User: The target is the toxin to DNA-damage-inducible protein J, from Streptococcus: MAYKIVITPEAEEDLDQIYSYISQHFLSVQAADGTLANIKKTIVKLLEIPDLGIDVSNRLGRVFSESHRLRMILAGNYLVFYIVDQSSIVILRVLYQKRNWIELFKK

The starting design is a 78-residue minibinder: QKTREEALKKIDRFIDRFAELQEEFEEKGYDSEILYIVLEDLEKLLKDAIESGDDEEFEIVEAFFELFLESLEEILSQ

Here is the predicted structure of the unmutated complex.
């Protein structure tokens, strides 16, 4: 079965904000390009191994169905949240790992 | 402190188990490089949790290690 990557509007905006922050804060288009390339490299690996990300459905209280488990994979300092919907790997959010993501996992 | 020591021992056992699973991944023809990358990212989270002294952050990272191992075992069972 051939998988494809689908990036939601929310995830597209997340990636845009990451790029803008890095390019402005470090004044380096090179650093911003490198960061996006690393995130994309991780996402592309999901085409080979869709279930590589950890199942965070129970910890985050998101129970959709057995076929829509919320998964998360690390990409450097970023968390990539996704689901596998039949042959589509749907990227939902891309978040910086140190700040608000810890609060998502706290009880 | 006792709970943290027990968790670190569990993480060490997970890392040992990871090496075995990586060999199985390679035998099945998977590119195992991504597994190392994910493990390195988890170890960075662990270092950060230890430095912060936040017990809840540490427990979250421990759960990530457990869930990562479970994901790998499930992939290999298919």
């Amino acid at each position: 079965m051939a998988y494809k990557i689908v990036i939601t509007p929310e995830a597209e905006e997340d990636l845009d904000q990451i790029y803008s922050y890095i390019s402005q804060h470090f004044l380096s288009v090179q650093a911003a390009d490198g960061t996006l390339a690393n995130i994309k490299k991780t996402i592309v690996k999901l085409l080979e191994i869709p279930d590589l990300g950890i199942d965070v459905s129970n910890r985050l209280g998101r129970v959709f169905s057995e076929s829509h488990r919320l998964r998360m994979i690390l990409a450097g300092n970023y968390l990539v949240f996704y689901i596998v919907d039949q042959s589509s790997i749907v990227i939902l959010r891309v978040l910086y790992q140190k700040r608000n993501w810890i609060e998502l996992f706290k009880k | 402190q006792k709970t943290r020591e027990e968790a670190l021992k569990k993480i060490d056992r997970f890392i040992d188990r990871f090496a075995e699973l990586q060999e199985e991944f390679e035998e099945k023809g998977y590119d195992s490089e991504i597994l190392y990358i994910v493990l390195e990212d988890l170890e960075k989270l662990l270092k950060d949790a230890i430095e912060s002294g936040d017990d809840e952050e540490f427990e979250i990272v421990e759960a990530f290690f457990e869930l990562f191992l479970e994901s790998l075992e499930e992939i290999l069972s298919q």

Where do they meet?

Reply: The binder's second and third helices cover a hydrophobic patch that includes the target's Ile54, Met72, Ile73, Leu74, Trp101 and Phe105, with lysines around its edge. Every structure and change in binding here is predicted, not measured.

User: Which way does affinity move with lysine in place of the binder's Glu57?

Reply: Downward; affinity likely drops. Glu57 rests against the target's Ile102, and the mutant cannot be placed reliably. A positive charge may be unwelcome near the target's Lys98 and Arg99.

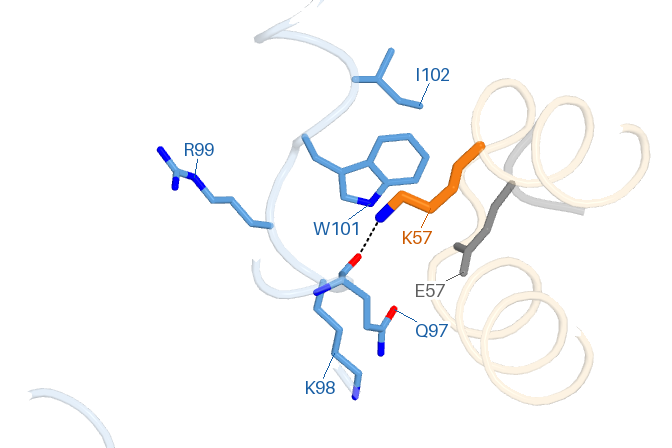
Lysine (orange) replaces the binder's Glu57 (gray), with the target's Lys98, Arg99 and Ile102 among the residues in blue. Only one of the repeated predictions is pictured each time, with dashes for its possible hydrogen bonds; only those that persist from model to model count as bonds in the text.

User: What does arginine in place of Leu35 do to complex formation?

Reply: It is predicted to be strongly disfavoured. Leu35 only grazes the target's Leu52, and the mutant's position is uncertain. A long, charged side chain may suit neither that greasy spot nor the binder's own packing.

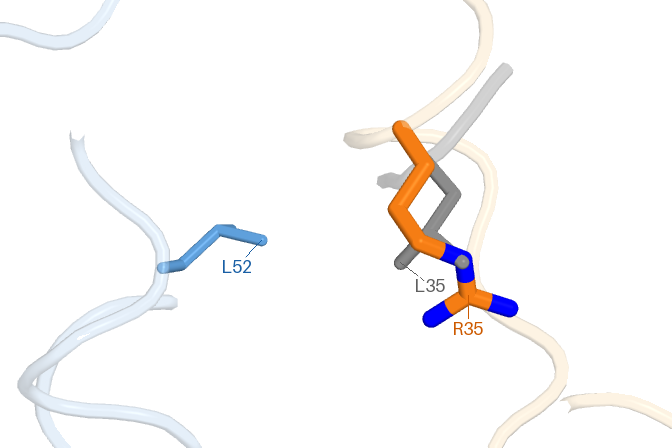
Arginine replaces Leu35, beside the target's Leu52.

User: Would I regret ordering aspartate in place of Glu57?

Reply: Probably; predicted binding gets worse, with no dependable model of the complex. Aspartate keeps the charge but is a carbon shorter, so reach toward the target's Ile102 may matter too.

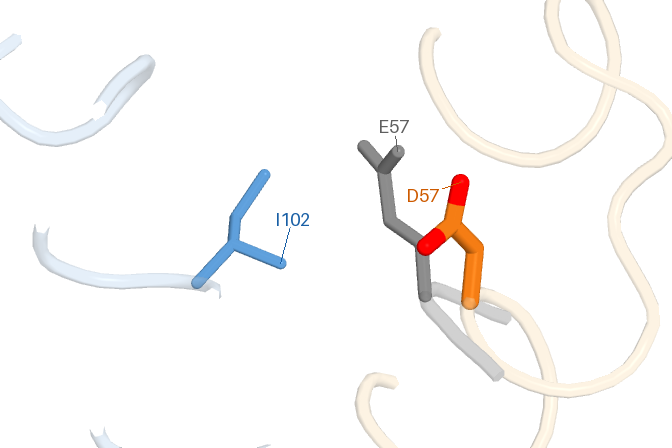
Aspartate replaces Glu57 near the target's Ile102, with the mutant overlaid on the earlier design's pose.

User: Sort serine in place of Asp41 plus isoleucine in place of Leu42: stronger, weaker or no change?

Reply: Weaker binder, by prediction. Both original residues lie against the target's Leu74, and Asp41 hydrogen-bonds to the backbone of its Gly76. The mutant settles into no clear arrangement, and either mutation could be responsible.

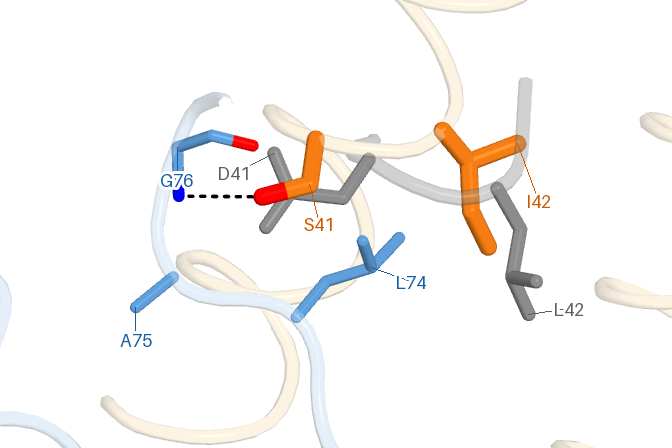
Serine and isoleucine replace Asp41 and Leu42, by the target's Leu74, Ala75 and Gly76.

User: Evaluate leucine in place of Val38: better, worse or equivalent?

Reply: A better binder, as modelled, and it becomes the working design. Valine sits against the target's Ile73, whereas leucine just brushes Leu74. The benefit may be indirect: the binder's Phe68 now reaches Ile73 and its Glu57 forms a salt bridge with the target's Lys98, although Asp54 loses one with the target's Lys106.

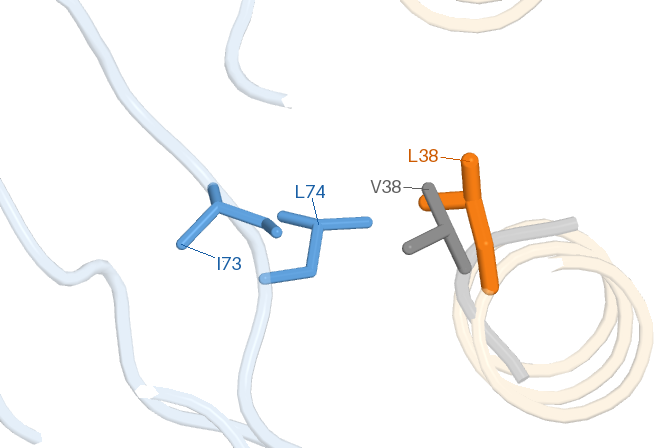
Leucine replaces Val38, near the target's Ile73 and Leu74.

User: Would tryptophan in place of Phe64 be preferred over the working design?

Reply: No, the working design is predicted to bind better. Phe64 nestles among the target's Ile54, Met72, Trp101 and Phe105. Tryptophan keeps Met72 but trades the others for Leu74 and Leu79, suggesting that the larger ring cannot sit the same way.

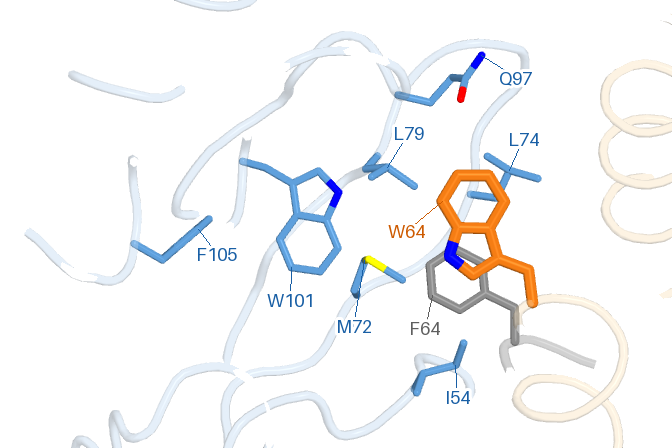
Tryptophan replaces Phe64, amid the target's Ile54, Met72, Leu74, Leu79, Trp101 and Phe105.

User: How does glutamate in place of Ala49 shift affinity?

Reply: Downward, in the prediction. Alanine has no consistent contact with the target. Glutamate skims the target's Lys98, while the binder's Glu57 loses its salt bridge to that lysine, so the new acid may disturb an existing pairing.

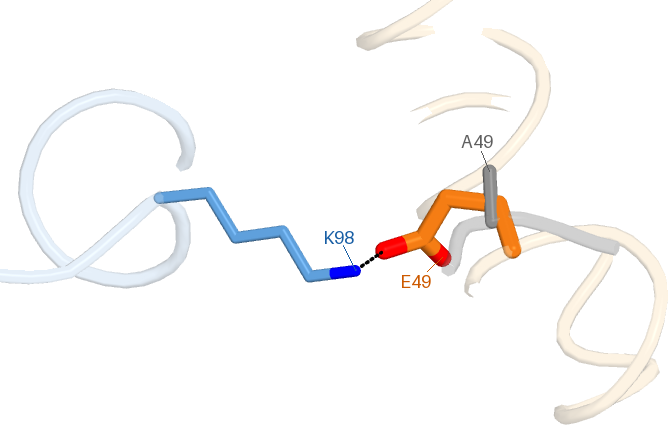
Glutamate replaces Ala49, near the target's Lys98.

User: How does complex formation fare with asparagine in place of Asp48 and threonine in place of Phe68?

Reply: It is predicted to be heavily disfavoured, with no trustworthy placement. Asp48 hardly meets the target's Lys98, whereas Phe68 covers its Gly53, Ile54, Ile73 and Leu74. Losing the ring is the likelier cause, but this pair cannot establish that.

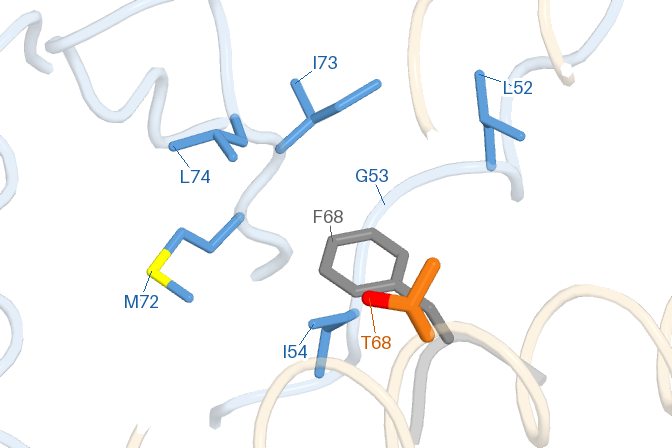
Threonine replaces Phe68, facing the target's Gly53, Ile54, Ile73 and Leu74.

User: Is tyrosine in place of Phe64 an order I'd regret?

Reply: Probably; computed binding gets worse. Tyrosine keeps the target's Ile54, Met72 and Trp101 and hydrogen-bonds to the Leu74 backbone. But it loses Phe105, as tryptophan does, and the binder's Phe68 slips off the target's Ile54 and Ile73. Even an added hydroxyl seems to upset the fit.

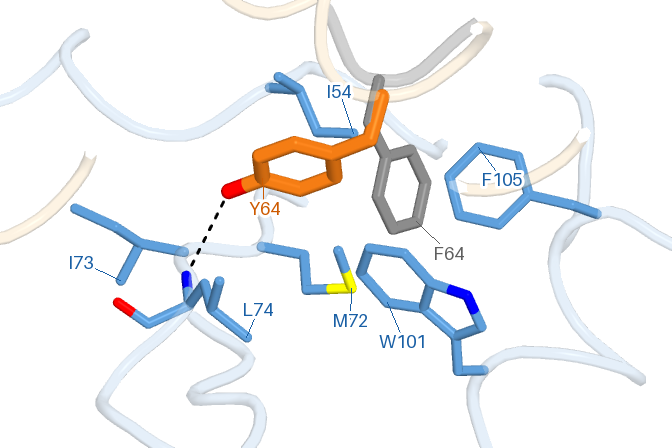
Tyrosine replaces Phe64, among the target's Ile54, Met72, Leu74, Trp101 and Phe105.

User: Which bin does methionine in place of Leu45 go in?

Reply: Predicted weaker binder. Leucine touches the target's Leu74 and Trp101, and methionine retains only Leu74. The flexible, unbranched chain may fill this space less snugly.

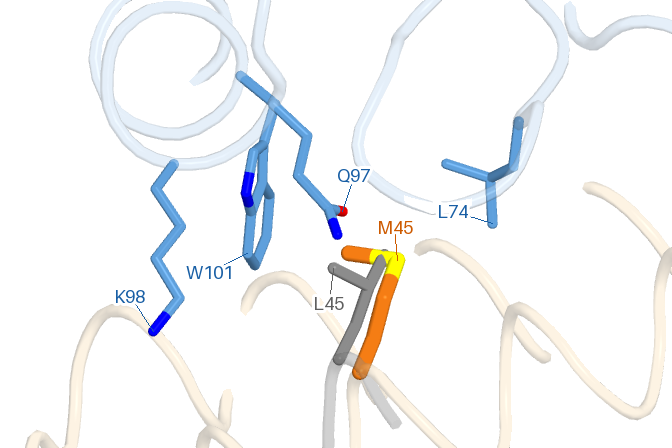
Methionine replaces Leu45, by the target's Leu74 and Trp101.

User: Is threonine in place of Phe68, alone, better, worse or equivalent?

Reply: A far worse binder, by prediction, with no reliable fit. This mutation is therefore enough for a large loss without any change at Asp48. Small, polar threonine presumably cannot cover the target's Ile54, Ile73 and Leu74 as the ring does.

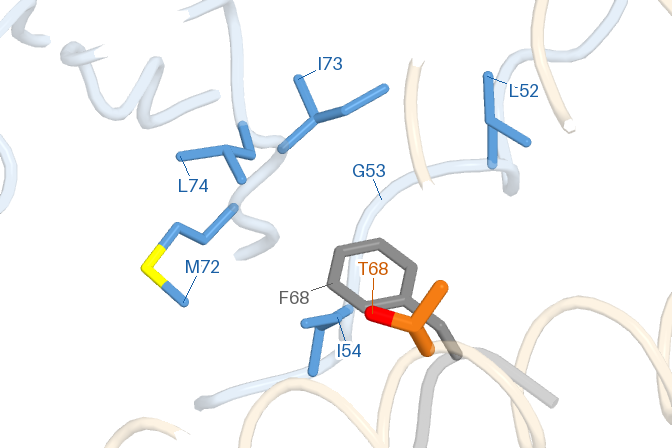
Threonine replaces Phe68, opposite the target's Ile54, Ile73 and Leu74.

User: Would tyrosine in place of Glu56 engage the target better than the working design?

Reply: No, the prediction favours the working design. Glu56 leans on the target's Lys106. Tyrosine keeps that contact, hydrogen-bonds to its backbone and reaches Ile102, so the contacts do not readily explain the loss. Giving up a negative charge beside lysines may contribute.

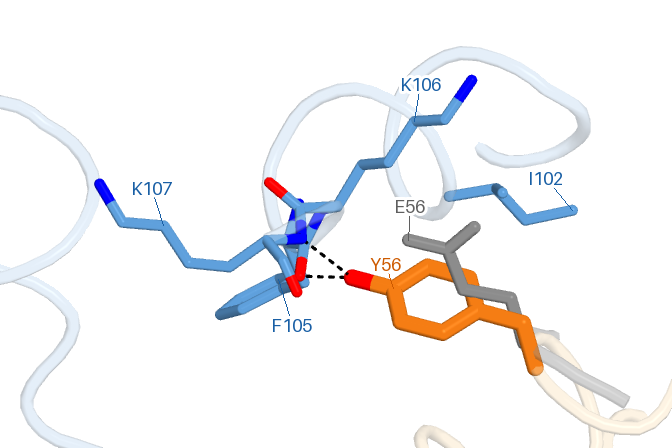
Tyrosine replaces Glu56, near the target's Ile102, Lys106 and Lys107.

User: Where does affinity go with valine in place of Phe64 and leucine in place of Phe68?

Reply: Sharply downward, the prediction says, and the binder's placement becomes uncertain. Both rings lie in the target's hydrophobic patch, and smaller side chains probably leave it underfilled. Each mutation's share is unknown.

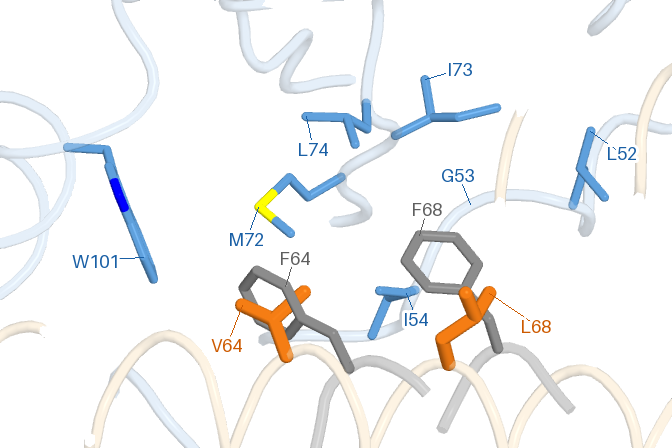
Valine and leucine replace Phe64 and Phe68, over the target's Ile54, Met72, Ile73, Leu74 and Trp101.

User: What happens to complex formation with asparagine in place of Ser71?

Reply: It is predicted to be favoured, and this mutant becomes the working design, retaining Leu38. Serine hydrogen-bonds to the backbone of the target's Asp51. Asparagine bonds to the backbone of Asp51, Leu52 and Gly53 and touches Ile54. Its longer amide, both donor and acceptor, seems well matched to this loop.

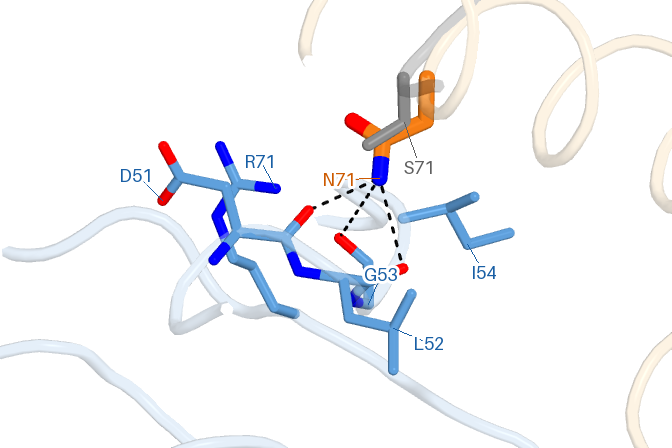
Asparagine replaces Ser71, along the target's Asp51, Leu52, Gly53 and Ile54.

User: Would I regret lysine in place of Tyr30 with phenylalanine in place of Leu67?

Reply: Probably; modelled binding gets worse. Tyr30 rests on the target's Ile49, while lysine finds no lasting partner, and the binder's Ile75 also leaves Ile49. Phe67 keeps leucine's contact with the target's Ile54 and adds Arg59. Uncovering Ile49 may be the cost, though neither mutation is seen alone.

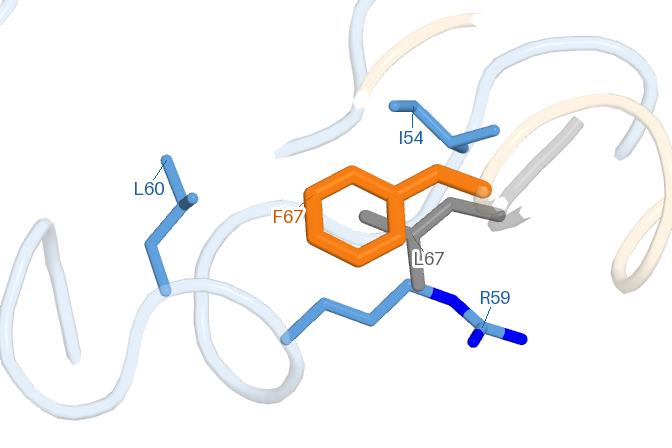
Phenylalanine replaces Leu67, near the target's Ile54, Arg59 and Leu60.

User: Stronger, weaker or no change for aspartate in place of Ile37 with alanine in place of Val61?

Reply: Stronger binder, by prediction, and both mutations join the working design. Ile37 scarcely reaches the target's Lys41, whereas aspartate forms salt bridges with its Lys41 and Lys45. Alanine gives up valine's faint contact with the target's Trp101. The charge pairing is a plausible explanation, but the two mutations cannot be separated.

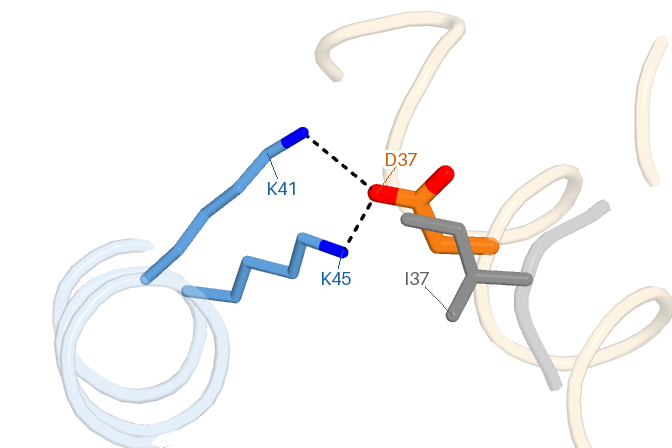
Aspartate replaces Ile37, beside the target's Lys41 and Lys45.

User: Evaluate asparagine in place of Asp48 on its own.

Reply: About equivalent in predicted binding, so the working design stays. Either residue only brushes the target's Asn77, which suggests that the charge matters little here.

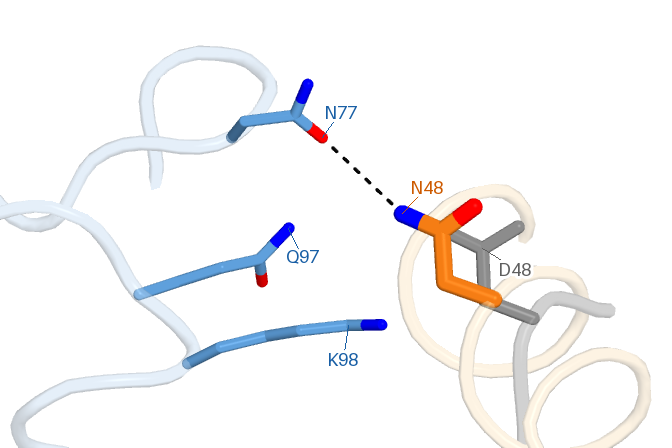
Asparagine replaces Asp48, near the target's Asn77, Gln97 and Lys98.

User: Which design is best overall, and what does this target want?

Reply: The best carries Asp37, Leu38, Ala61 and Asn71. It is predicted to bind far better than the start, with a confidently modelled interface: QKTREEALKKIDRFIDRFAELQEEFEEKGYDSEILYDLLEDLEKLLKDAIESGDDEEFEIAEAFFELFLENLEEILSQ

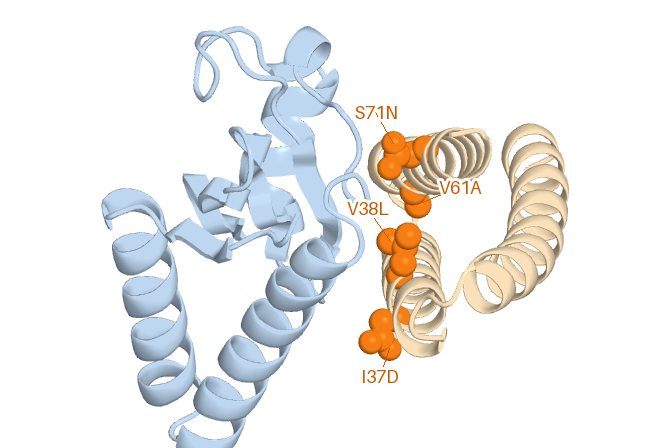
The final complex shows the target in pale blue and the binder in pale orange, with side chains that differ from the start as orange spheres.

The predictions favour a hydrophobic centre, with phenylalanines at binder positions 64 and 68 covering the target's Ile54, Met72, Ile73, Leu74 and Phe105. They prefer leucine to valine at 38 and to methionine at 45, though neither leucine is a prominent contact in the final model. Binder Tyr30, Ile34 and Ile75 cover the target's Ile49.

Around the edge, they favour asparagine at binder position 71 for the backbone of the target's Asp51 to Gly53, and acids facing lysines: Glu57 for the target's Lys98, Glu56 for its Lys106 and, probably, Asp37 for its Lys41 and Lys45.

They argue against shrinking the central rings, enlarging the one at 64, placing arginine at 35, or shortening or reversing the acid at 57. Extra contacts or acids are no guarantee, as tyrosine at 56 and glutamate at 49 suggest.